Editing a minibinder against Cmr5

The target is the CRISPR type III-B/RAMP module-associated protein Cmr5.

Target sequence: MEILDMKCAEYGNKIVEEIGNASEKNKIESMITKALGVLQEDGVYAFALYTKSKSGDGGVEKITARVVHDKACKLLKDDKIELLPGSCNSFLDDLRSHLANDVDKLFLAKELLERTLVYARYHAKALNSVSHSGGV

Starting binder sequence: FTAEVLERLKQPDPVAAHQEALDIIEEAYKKGEAGEISLRSYYEVMRGIVNSFEKDGPDRALAERFDRIMTKIGGDSPVFVHLRQMVLNAAQ

This is the structural model for those sequences.
């Protein structure tokens, strides 16, 4: 679905734009990669818990985890997705309440979030790539 | 959109029900290319059609039409591929 892939790309870009720290892009990319690994191996709820547990404001890694957690919730609530209801105070509570017992919708959410994080990782790699030796 | 499709599936003639449901979806896809229909709405409609086809078994032409329409909507998403396969199997 082209529209849904564009939404994944849109949110992937928004994650990196909000963080915006090119001097520490390797930390951004590393946190996204860790979060993606948890999502792929352990599922949506574990991913949401992991990013929440890493969230904060004291450094790029914690900021990245917070932004990933927030944008993941907002993606699933987007008017073109609607896998979660539009009012959300807690991503974890919403996942437990609305998706825990719907395997098909959980797999749809996982697929969308995986695509979004892949896009976000590419955007992080592209941040101010002024050096060929700048990788992690 | 979702309610209209599901109402058509309640008709006593299953061939008419399936044809009219697919007509509504195909028209909405052509007009809804501006993105007014959510992923959840498409999923609920697809699940409703799969349930109807399993109950009443579509003829092969209707199952193939469903497969073509849903390929355009769901692409290669594993969930949507599974739903399409269930309909194709029910047509046998």
């Amino acid at each position: 679905m082209e529209i849904l892939d564009m939404k994944c790309a849109e949110y992937g870009n928004k994650i990196v734009e909000e963080i915006g720290n090119a001097s520490e892009k390797n930390k951004i990319e590393s946190m996204i990669t860790k979060a993606l690994g948890v999502l792929q191996e352990d599922g949506v709820y574990a991913f949401a818990l992991y990013t929440k547990s890493k969230s904060g404001d004291g450094g790029v890694e914690k900021i990245t985890a917070r932004v990933v957690h927030d944008k993941a919730c907002k993606l699933l609530k987007d008017d073109k997705i609607e896998l979660l209801p539009g009012s959300c105070n807690s991503f974890l509570d919403d996942l437990r309440s609305h998706l825990a017992n719907d395997v098909d919708k959980l797999f749809l959410a996982k697929e969308l979030l995986e695509r979004t994080l892949v896009y976000a990782r590419y955007h992080a790699k592209a941040l101010n790539s002024v050096s060929h030796s700048g990788g992690v | 959109f979702t309610a209209e499709v599901l109402e058509r599936l309640k008709q006593p003639d299953p061939v008419a029900a399936h044809q009219e449901a697919l007509d509504i979806i195909e028209e909405a896809y052509k007009k809804g290319e501006a993105g007014e229909i959510s992923l959840r709405s498409y999923y609920e409609v697809m699940r409703g059609i799969v349930n109807s086809f399993e109950k009443d078994g579509p003829d092969r032409a209707l199952a193939e039409r469903f497969d073509r329409i849903m390929t355009k909507i769901g692409g290669d998403s594993p969930v949507f591929v599974h739903l399409r396969q269930m309909v194709l199997n029910a047509a046998q």

Every structure and binding effect described here, however plausible, is computed rather than measured.

The first candidate changes binder Leu39, in helix 3, to Ala and Ser77, in a loop, to Asn. The starting design has no reliable placement on the target, so its residues have no assignable contacts. Following these edits, the binder is predicted to bind more weakly. Its placement stays uncertain. Alanine offers less hydrophobic surface than leucine, which may matter, but the two edits cannot be separated. The starting sequence remains the working design.

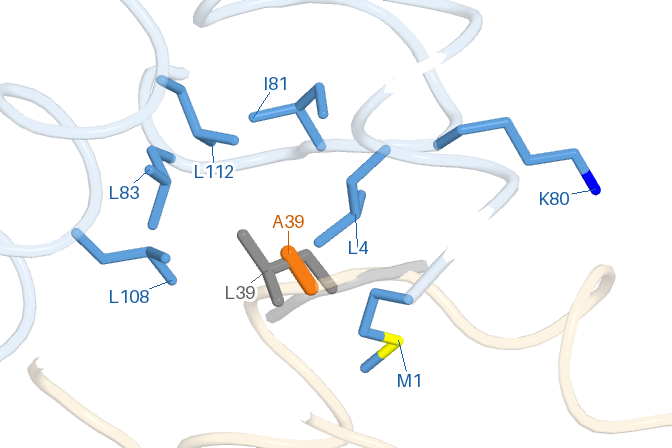
Binder Leu39 to Ala, with the old side chain gray, the new one orange and target residues, including Leu4, Ile81 and Leu83, blue. Throughout, dashed lines are the polar contacts of just the one model drawn; some don't hold up in repeat predictions, and the text doesn't count them.

The next candidate changes Leu39 to Met and Ile73, in helix 4, to Leu, both without known partners. The predicted verdict on binding is that it worsens. Both edits keep hydrophobic character while altering shape, but no dependable pose emerges to explain the loss.

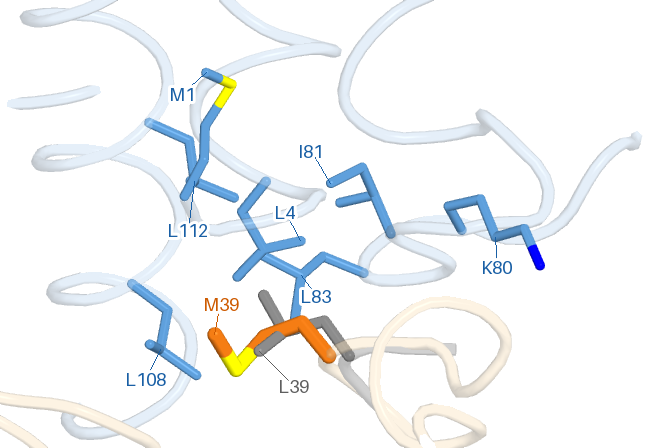
Binder Leu39 to Met, shown with target Leu4, Ile81, Leu83 and Leu108.

Tyr43 in helix 3 now becomes Trp, and Gly75 in a loop becomes Ile. Once these edits are in the sequence, affinity is expected to be lower. The binder still finds no settled position. Both edits add bulk, and replacing glycine restricts a loop's backbone, though neither effect can be established as the cause.

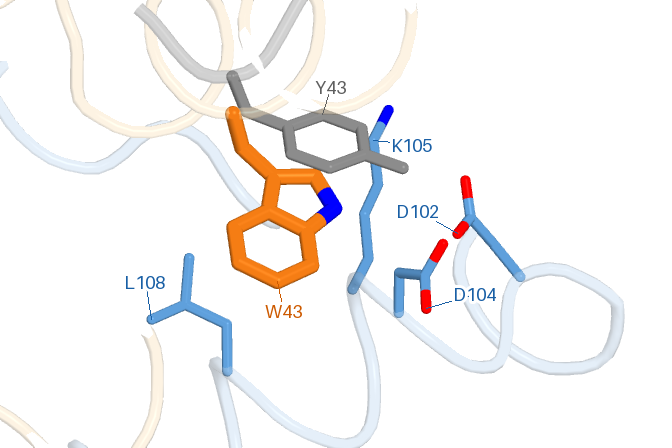
Binder Tyr43 to Trp, shown with target Asp102, Asp104, Lys105 and Leu108.

Another candidate changes only Tyr43 to Arg. Compared with the working design, this edit is predicted to reduce affinity. There are again no trustworthy contacts, but the single edit suggests that tyrosine suits this position better than a flexible, positively charged side chain.

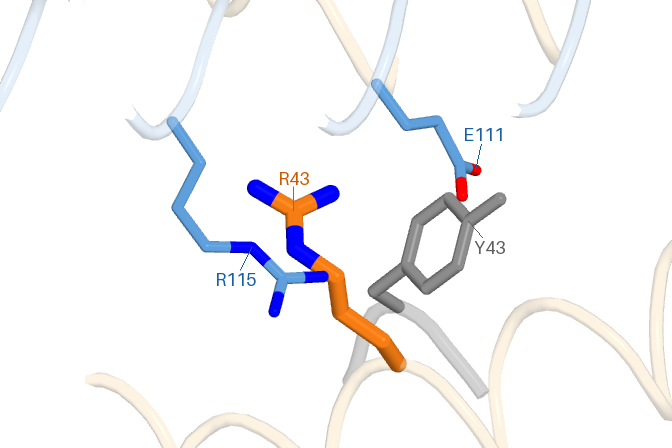
Binder Tyr43 to Arg, with the old binder laid onto the new pose beside target Glu111 and Arg115.

Next, loop residue Glu33 becomes Met and Val79, in helix 5, becomes Leu. With these edits, the modelled binder grips the target worse. Its placement remains unresolved, so extra hydrophobic surface at these positions does not appear sufficient to define an interface.

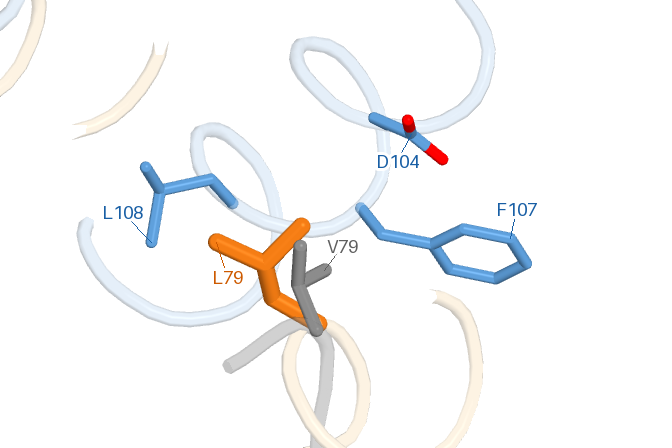
Binder Val79 to Leu, shown with target Asp104, Phe107 and Leu108.

Val79 is then changed to Lys on its own. Following this edit, predicted binding is weaker. No reliable pose is available, although one possible reading is that the position needs a nonpolar side chain, since burying a charge is costly.

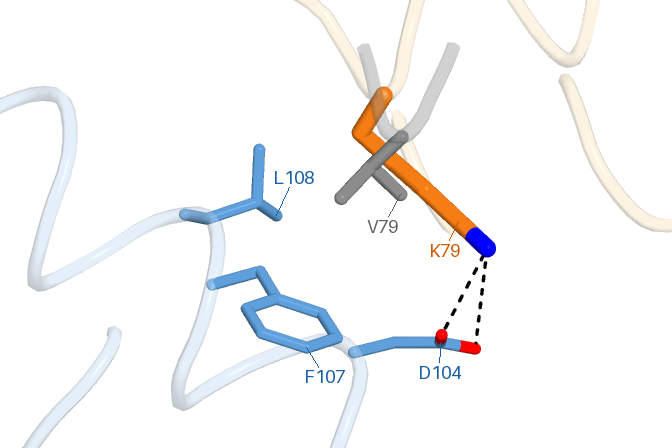
Binder Val79 to Lys, shown with target Asp104, Phe107 and Leu108.

Leu39 to Met returns, paired with Phe80 to Leu in helix 5. The computed verdict is that binding worsens, and the uncertain placement offers no explanation. Both candidates containing Met39 have lost ground, but each carries a second edit, so methionine alone cannot be blamed.

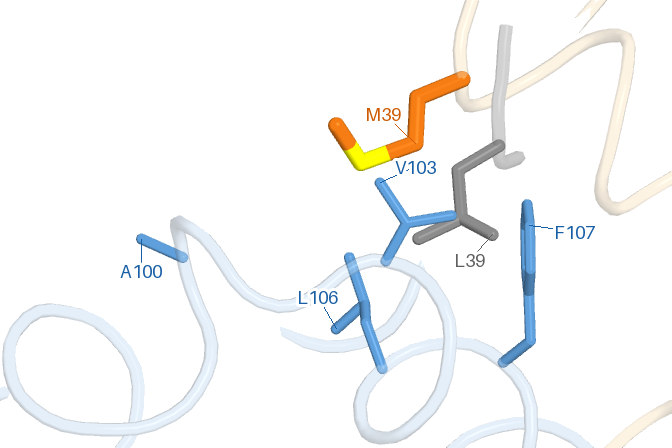
Binder Leu39 to Met, with the old binder laid onto the new pose beside target Ala100, Val103, Leu106 and Phe107.

The next candidate changes loop residue Ser38 to Lys and Met70, in helix 4, to Ala. Neither has an assignable partner beforehand. Once both edits are in the sequence, predicted affinity is far higher. The binder now takes a definite pose. Lys38 lies against target Asp79, Lys80 and Glu82 and forms a salt bridge with that glutamate, while Ala70 makes no lasting target contact. A positive side chain plausibly suits this acidic loop, but removing methionine could also alter how the binder's helices fit together. The credit belongs to the pair, and both enter the working design.

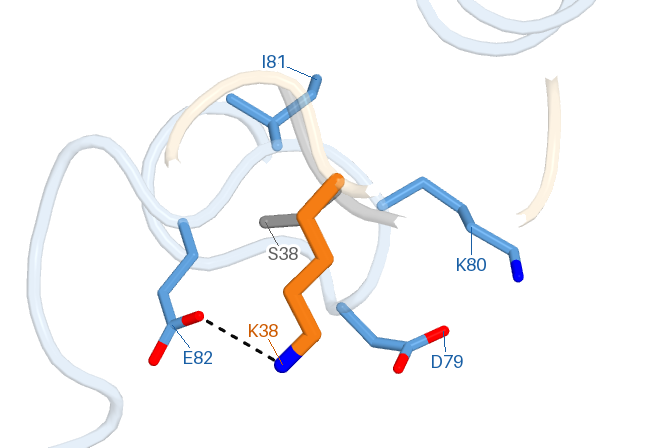
Binder Ser38 to Lys, shown with target Asp79, Lys80, Ile81 and Glu82.

From there, Ala3 in helix 1, which has no stable target contact, becomes Ser, and Lys38, the partner of target Glu82, reverts to Ser. Compared with the working design, the pair is predicted to reduce affinity greatly. Ser3 stays off the interface, Ser38 hydrogen bonds to target Glu82, and the pose shifts. Binder Glu36 loses its salt bridge to target Lys80, and binder Leu39 exchanges target Leu83 and Leu108 for Leu112. New polar links to target Asp104 and Lys105 apparently fail to compensate. Position 38 is the tempting explanation, but it has not changed alone.

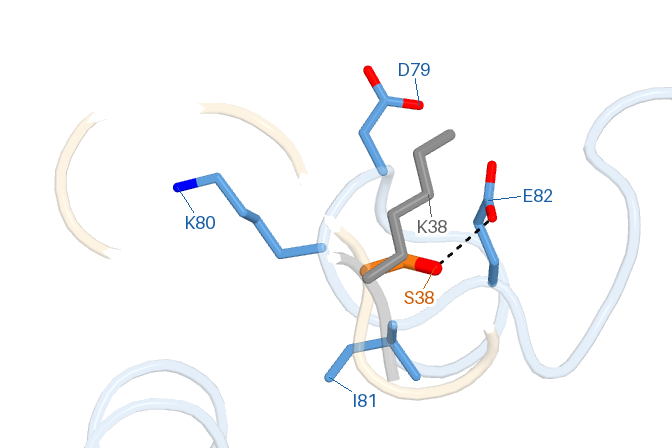
Binder Lys38 to Ser, shown with target Asp79, Lys80, Ile81 and Glu82.

Lys38 now becomes His, and His82 in helix 5 becomes Trp. The lysine meets the target's acidic loop, while His82 hydrogen bonds to target Asp104 and rests against target Phe107 and Leu108. With these edits, the binder is predicted to grip far worse. It no longer has a dependable pose. Histidine at 38 would be mostly uncharged, and tryptophan at 82 may be too bulky, so either could contribute.

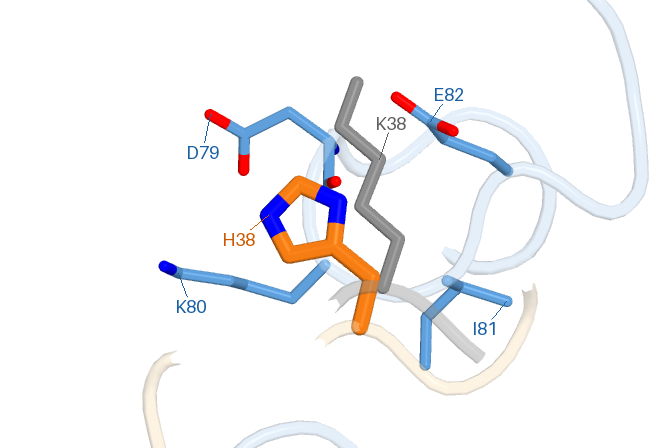
Binder Lys38 to His, shown with target Asp79, Lys80, Ile81 and Glu82.

Another pairing changes the same Lys38 to Ile and Phe80, which touches target Met1, to Tyr. Following these edits, modelled binding is much weaker, and the placement again becomes uncertain. Isoleucine cannot offer target Glu82 a polar side chain, and tyrosine brings a hydroxyl to a nonpolar contact. Both are possible costs.

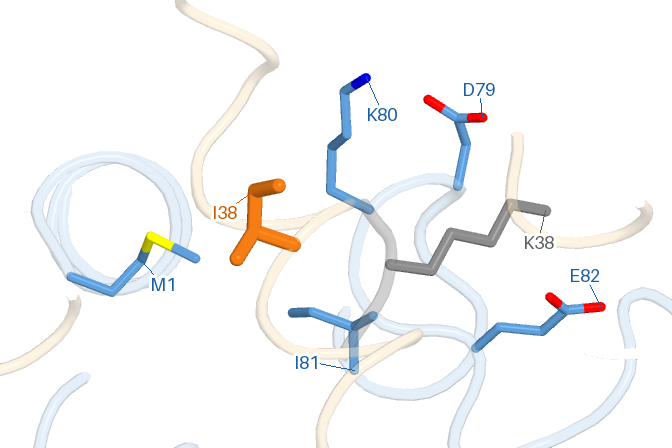
Binder Lys38 to Ile, with the variant laid onto the earlier pose beside target Met1 and Asp79 through Glu82.

Lys38 to Ser is next combined with Arg40 to Asn in helix 3. Both old residues form salt bridges with target Glu82, and Arg40 also makes a backbone hydrogen bond with target Ile81. The predicted verdict is poorer binding. Ser38 hydrogen bonds to target Glu82, while Asn40 keeps the backbone bond and reaches target Lys105. Among other rearrangements, binder Glu36 loses its bridge to target Lys80 and binder Glu44 gains one to target Lys105. Removing both positive charges beside the acidic loop is a likely cost, and the working design stays as it is.

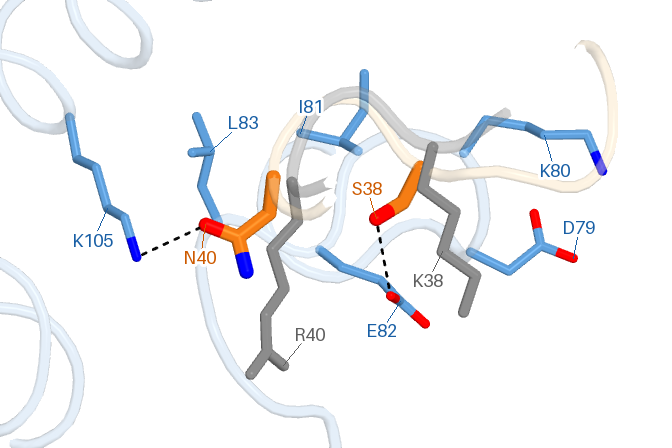
Binder Lys38 to Ser and Arg40 to Asn, shown with target Asp79 through Leu83 and Lys105.

The next candidate changes Met46, in helix 3, to Ala and His82 to Tyr. Both old residues touch target Asp104, and the histidine also meets target Phe107 and Leu108. Once these edits are in place, affinity is expected to be higher. Tyr82 keeps the histidine's partners, including the hydrogen bond to target Asp104, whereas Ala46 has no persistent target contact. Target Leu108 now meets binder Leu83 in place of binder Leu39. Tyrosine may fit this partly polar, partly hydrophobic patch better, or the smaller alanine may relieve crowding. Both edits are carried forward.

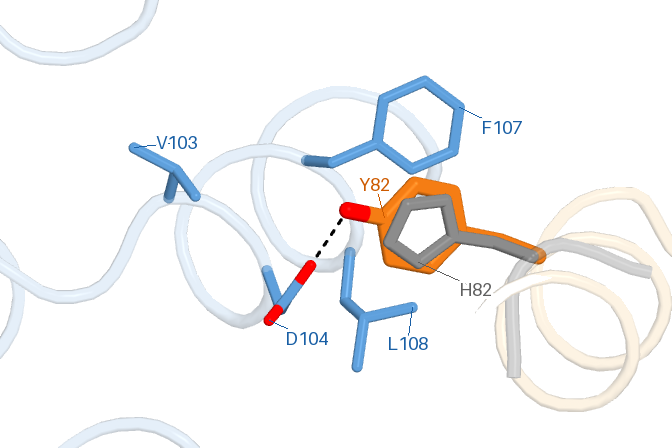
Binder His82 to Tyr, shown with target Val103, Asp104, Phe107 and Leu108.

That Tyr82, bonded to target Asp104, then becomes Arg, as does Gln85, a helix 5 residue with no regular target partner. Compared with the working design, these edits are predicted to roughly preserve affinity. Arg82 forms a salt bridge with target Asp104 and still lies against target Phe107 and Leu108, while Arg85 remains unengaged. Nearby, binder Arg47 gains a bridge to target Asp102, and binder Leu83 loses target Leu108. Arginine's long stem and hydrogen-bonding tip may do much the same job as tyrosine. Neither edit is kept.

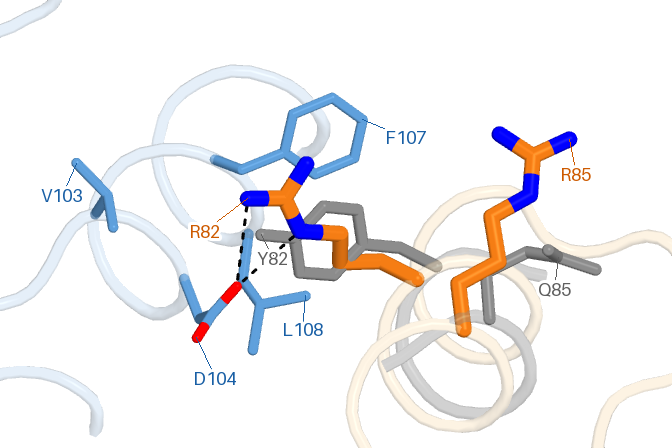
Binder Tyr82 to Arg and Gln85 to Arg, shown with target Val103, Asp104, Phe107 and Leu108.

Loop residue Ser77, which hydrogen bonds to target Glu2, is now changed to Asp. With this edit, the modelled binder grips the target better. Asp77 trades that hydrogen bond for a salt bridge with target Arg115. Binder Gly74 gains a backbone hydrogen bond with target Met1, and binder Val79 and Phe80 settle against target Leu4 and Met1 respectively, although binder Leu83 loses target Leu108. Here the gain belongs to a single edit. The new charge pair probably helps seat the loop beside the start of the target chain, and Asp77 joins the working design.

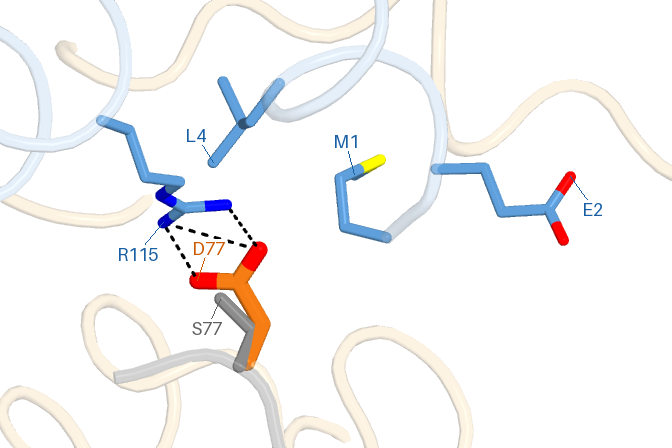
Binder Ser77 to Asp, shown with target Met1, Glu2, Leu4 and Arg115.

Next, Ile37, a loop residue that only grazes target Lys80, becomes Phe, and Asn51, in helix 3 with no lasting target contact, becomes Glu. Following these edits, the binder is predicted to bind more weakly. Phe37 still just brushes the same lysine, and Glu51 finds no partner. The contacts do not explain the loss, and both edits are dropped.

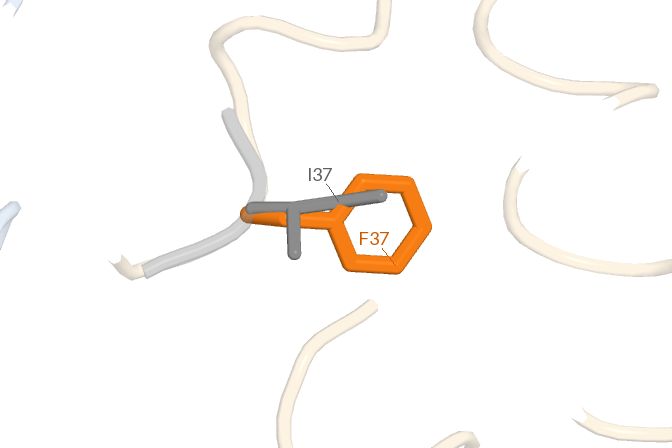
Binder Ile37 to Phe, with no target residue close enough to be drawn.

Lys38 to Ser is then tried alone. In the working design, this lysine forms salt bridges with target Asp79 and Glu82. The computed verdict is that binding holds about steady. Ser38 touches target Lys80 and hydrogen bonds to target Glu82. Binder Arg40 loses its bridge to that glutamate, and binder Leu39 exchanges target Leu4 for Leu108. Lysine therefore seems dispensable in this background, perhaps because the edits adopted since its arrival support the pose. This is also a reason not to assign the earlier large changes to position 38 alone. The working design keeps Lys38.

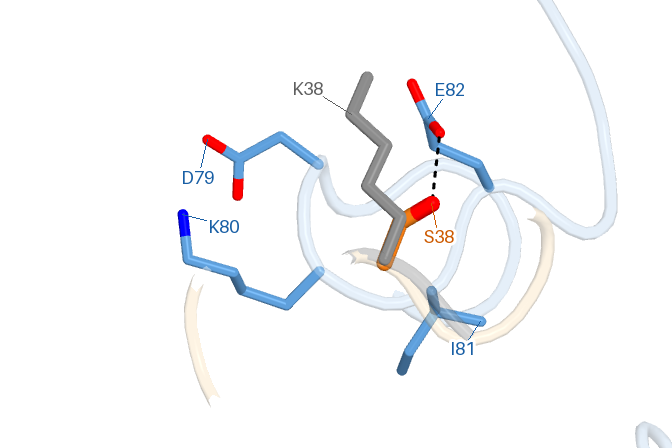
Binder Lys38 to Ser, shown with target Asp79, Lys80, Ile81 and Glu82.

The best design overall carries Ser38 to Lys, Met46 to Ala, Met70 to Ala, Ser77 to Asp and His82 to Tyr. It is predicted to bind far better than the start, with a confidently modelled interface.

Final binder sequence: FTAEVLERLKQPDPVAAHQEALDIIEEAYKKGEAGEIKLRSYYEVARGIVNSFEKDGPDRALAERFDRIATKIGGDDPVFVYLRQMVLNAAQ

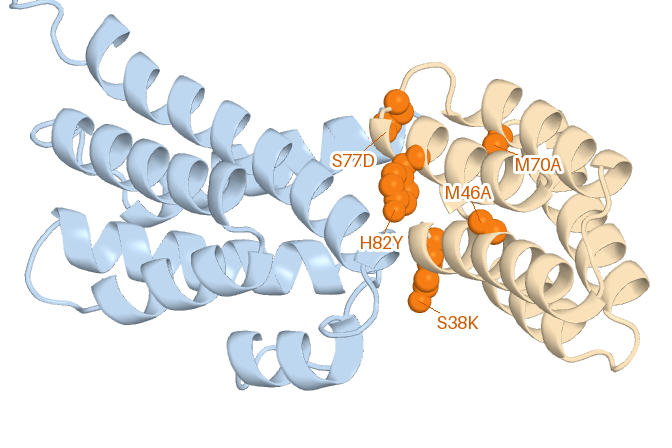
The whole final complex, with the target pale blue, the binder pale orange and the side chains that differ from the start as orange spheres.

The predictions favor a binder that covers the target's hydrophobic surface and matches the charges around it. Binder Leu39 meets target Leu4, Ile81 and Leu83, binder Val79 meets target Leu4, Leu108 and Leu112, and binder Tyr42 and Phe80 cover target Met1. Nonpolar or aromatic side chains appear to suit these positions. Backbone hydrogen bonds tie binder Leu39 and Arg40 to target Lys80 and Ile81, and binder Ile73 and Gly74 to target Met1.

Among the polar positions, the clearest preference is for aspartate at binder 77, opposite target Arg115. Binder position 82 appears to want a side chain that donates a hydrogen bond to target Asp104 while covering target Phe107 and Leu108, as tyrosine and arginine can. Binder Tyr43 and Arg47 add links to target Asp102 and Asp104. At the target's acidic loop, the favored arrangement has binder Glu36 facing target Lys80, with Arg40 and a polar residue at 38 facing target Glu82. Lysine or serine serves at 38 once the rest of the final interface is present.

The predictions argue against Arg43 and Lys79 in the binder, each unfavorable alone in the starting design. More tentatively, because the evidence comes from paired edits, they discourage removing both positive charges at 38 and 40, placing histidine or isoleucine at 38, and introducing Tyr80 or Trp82.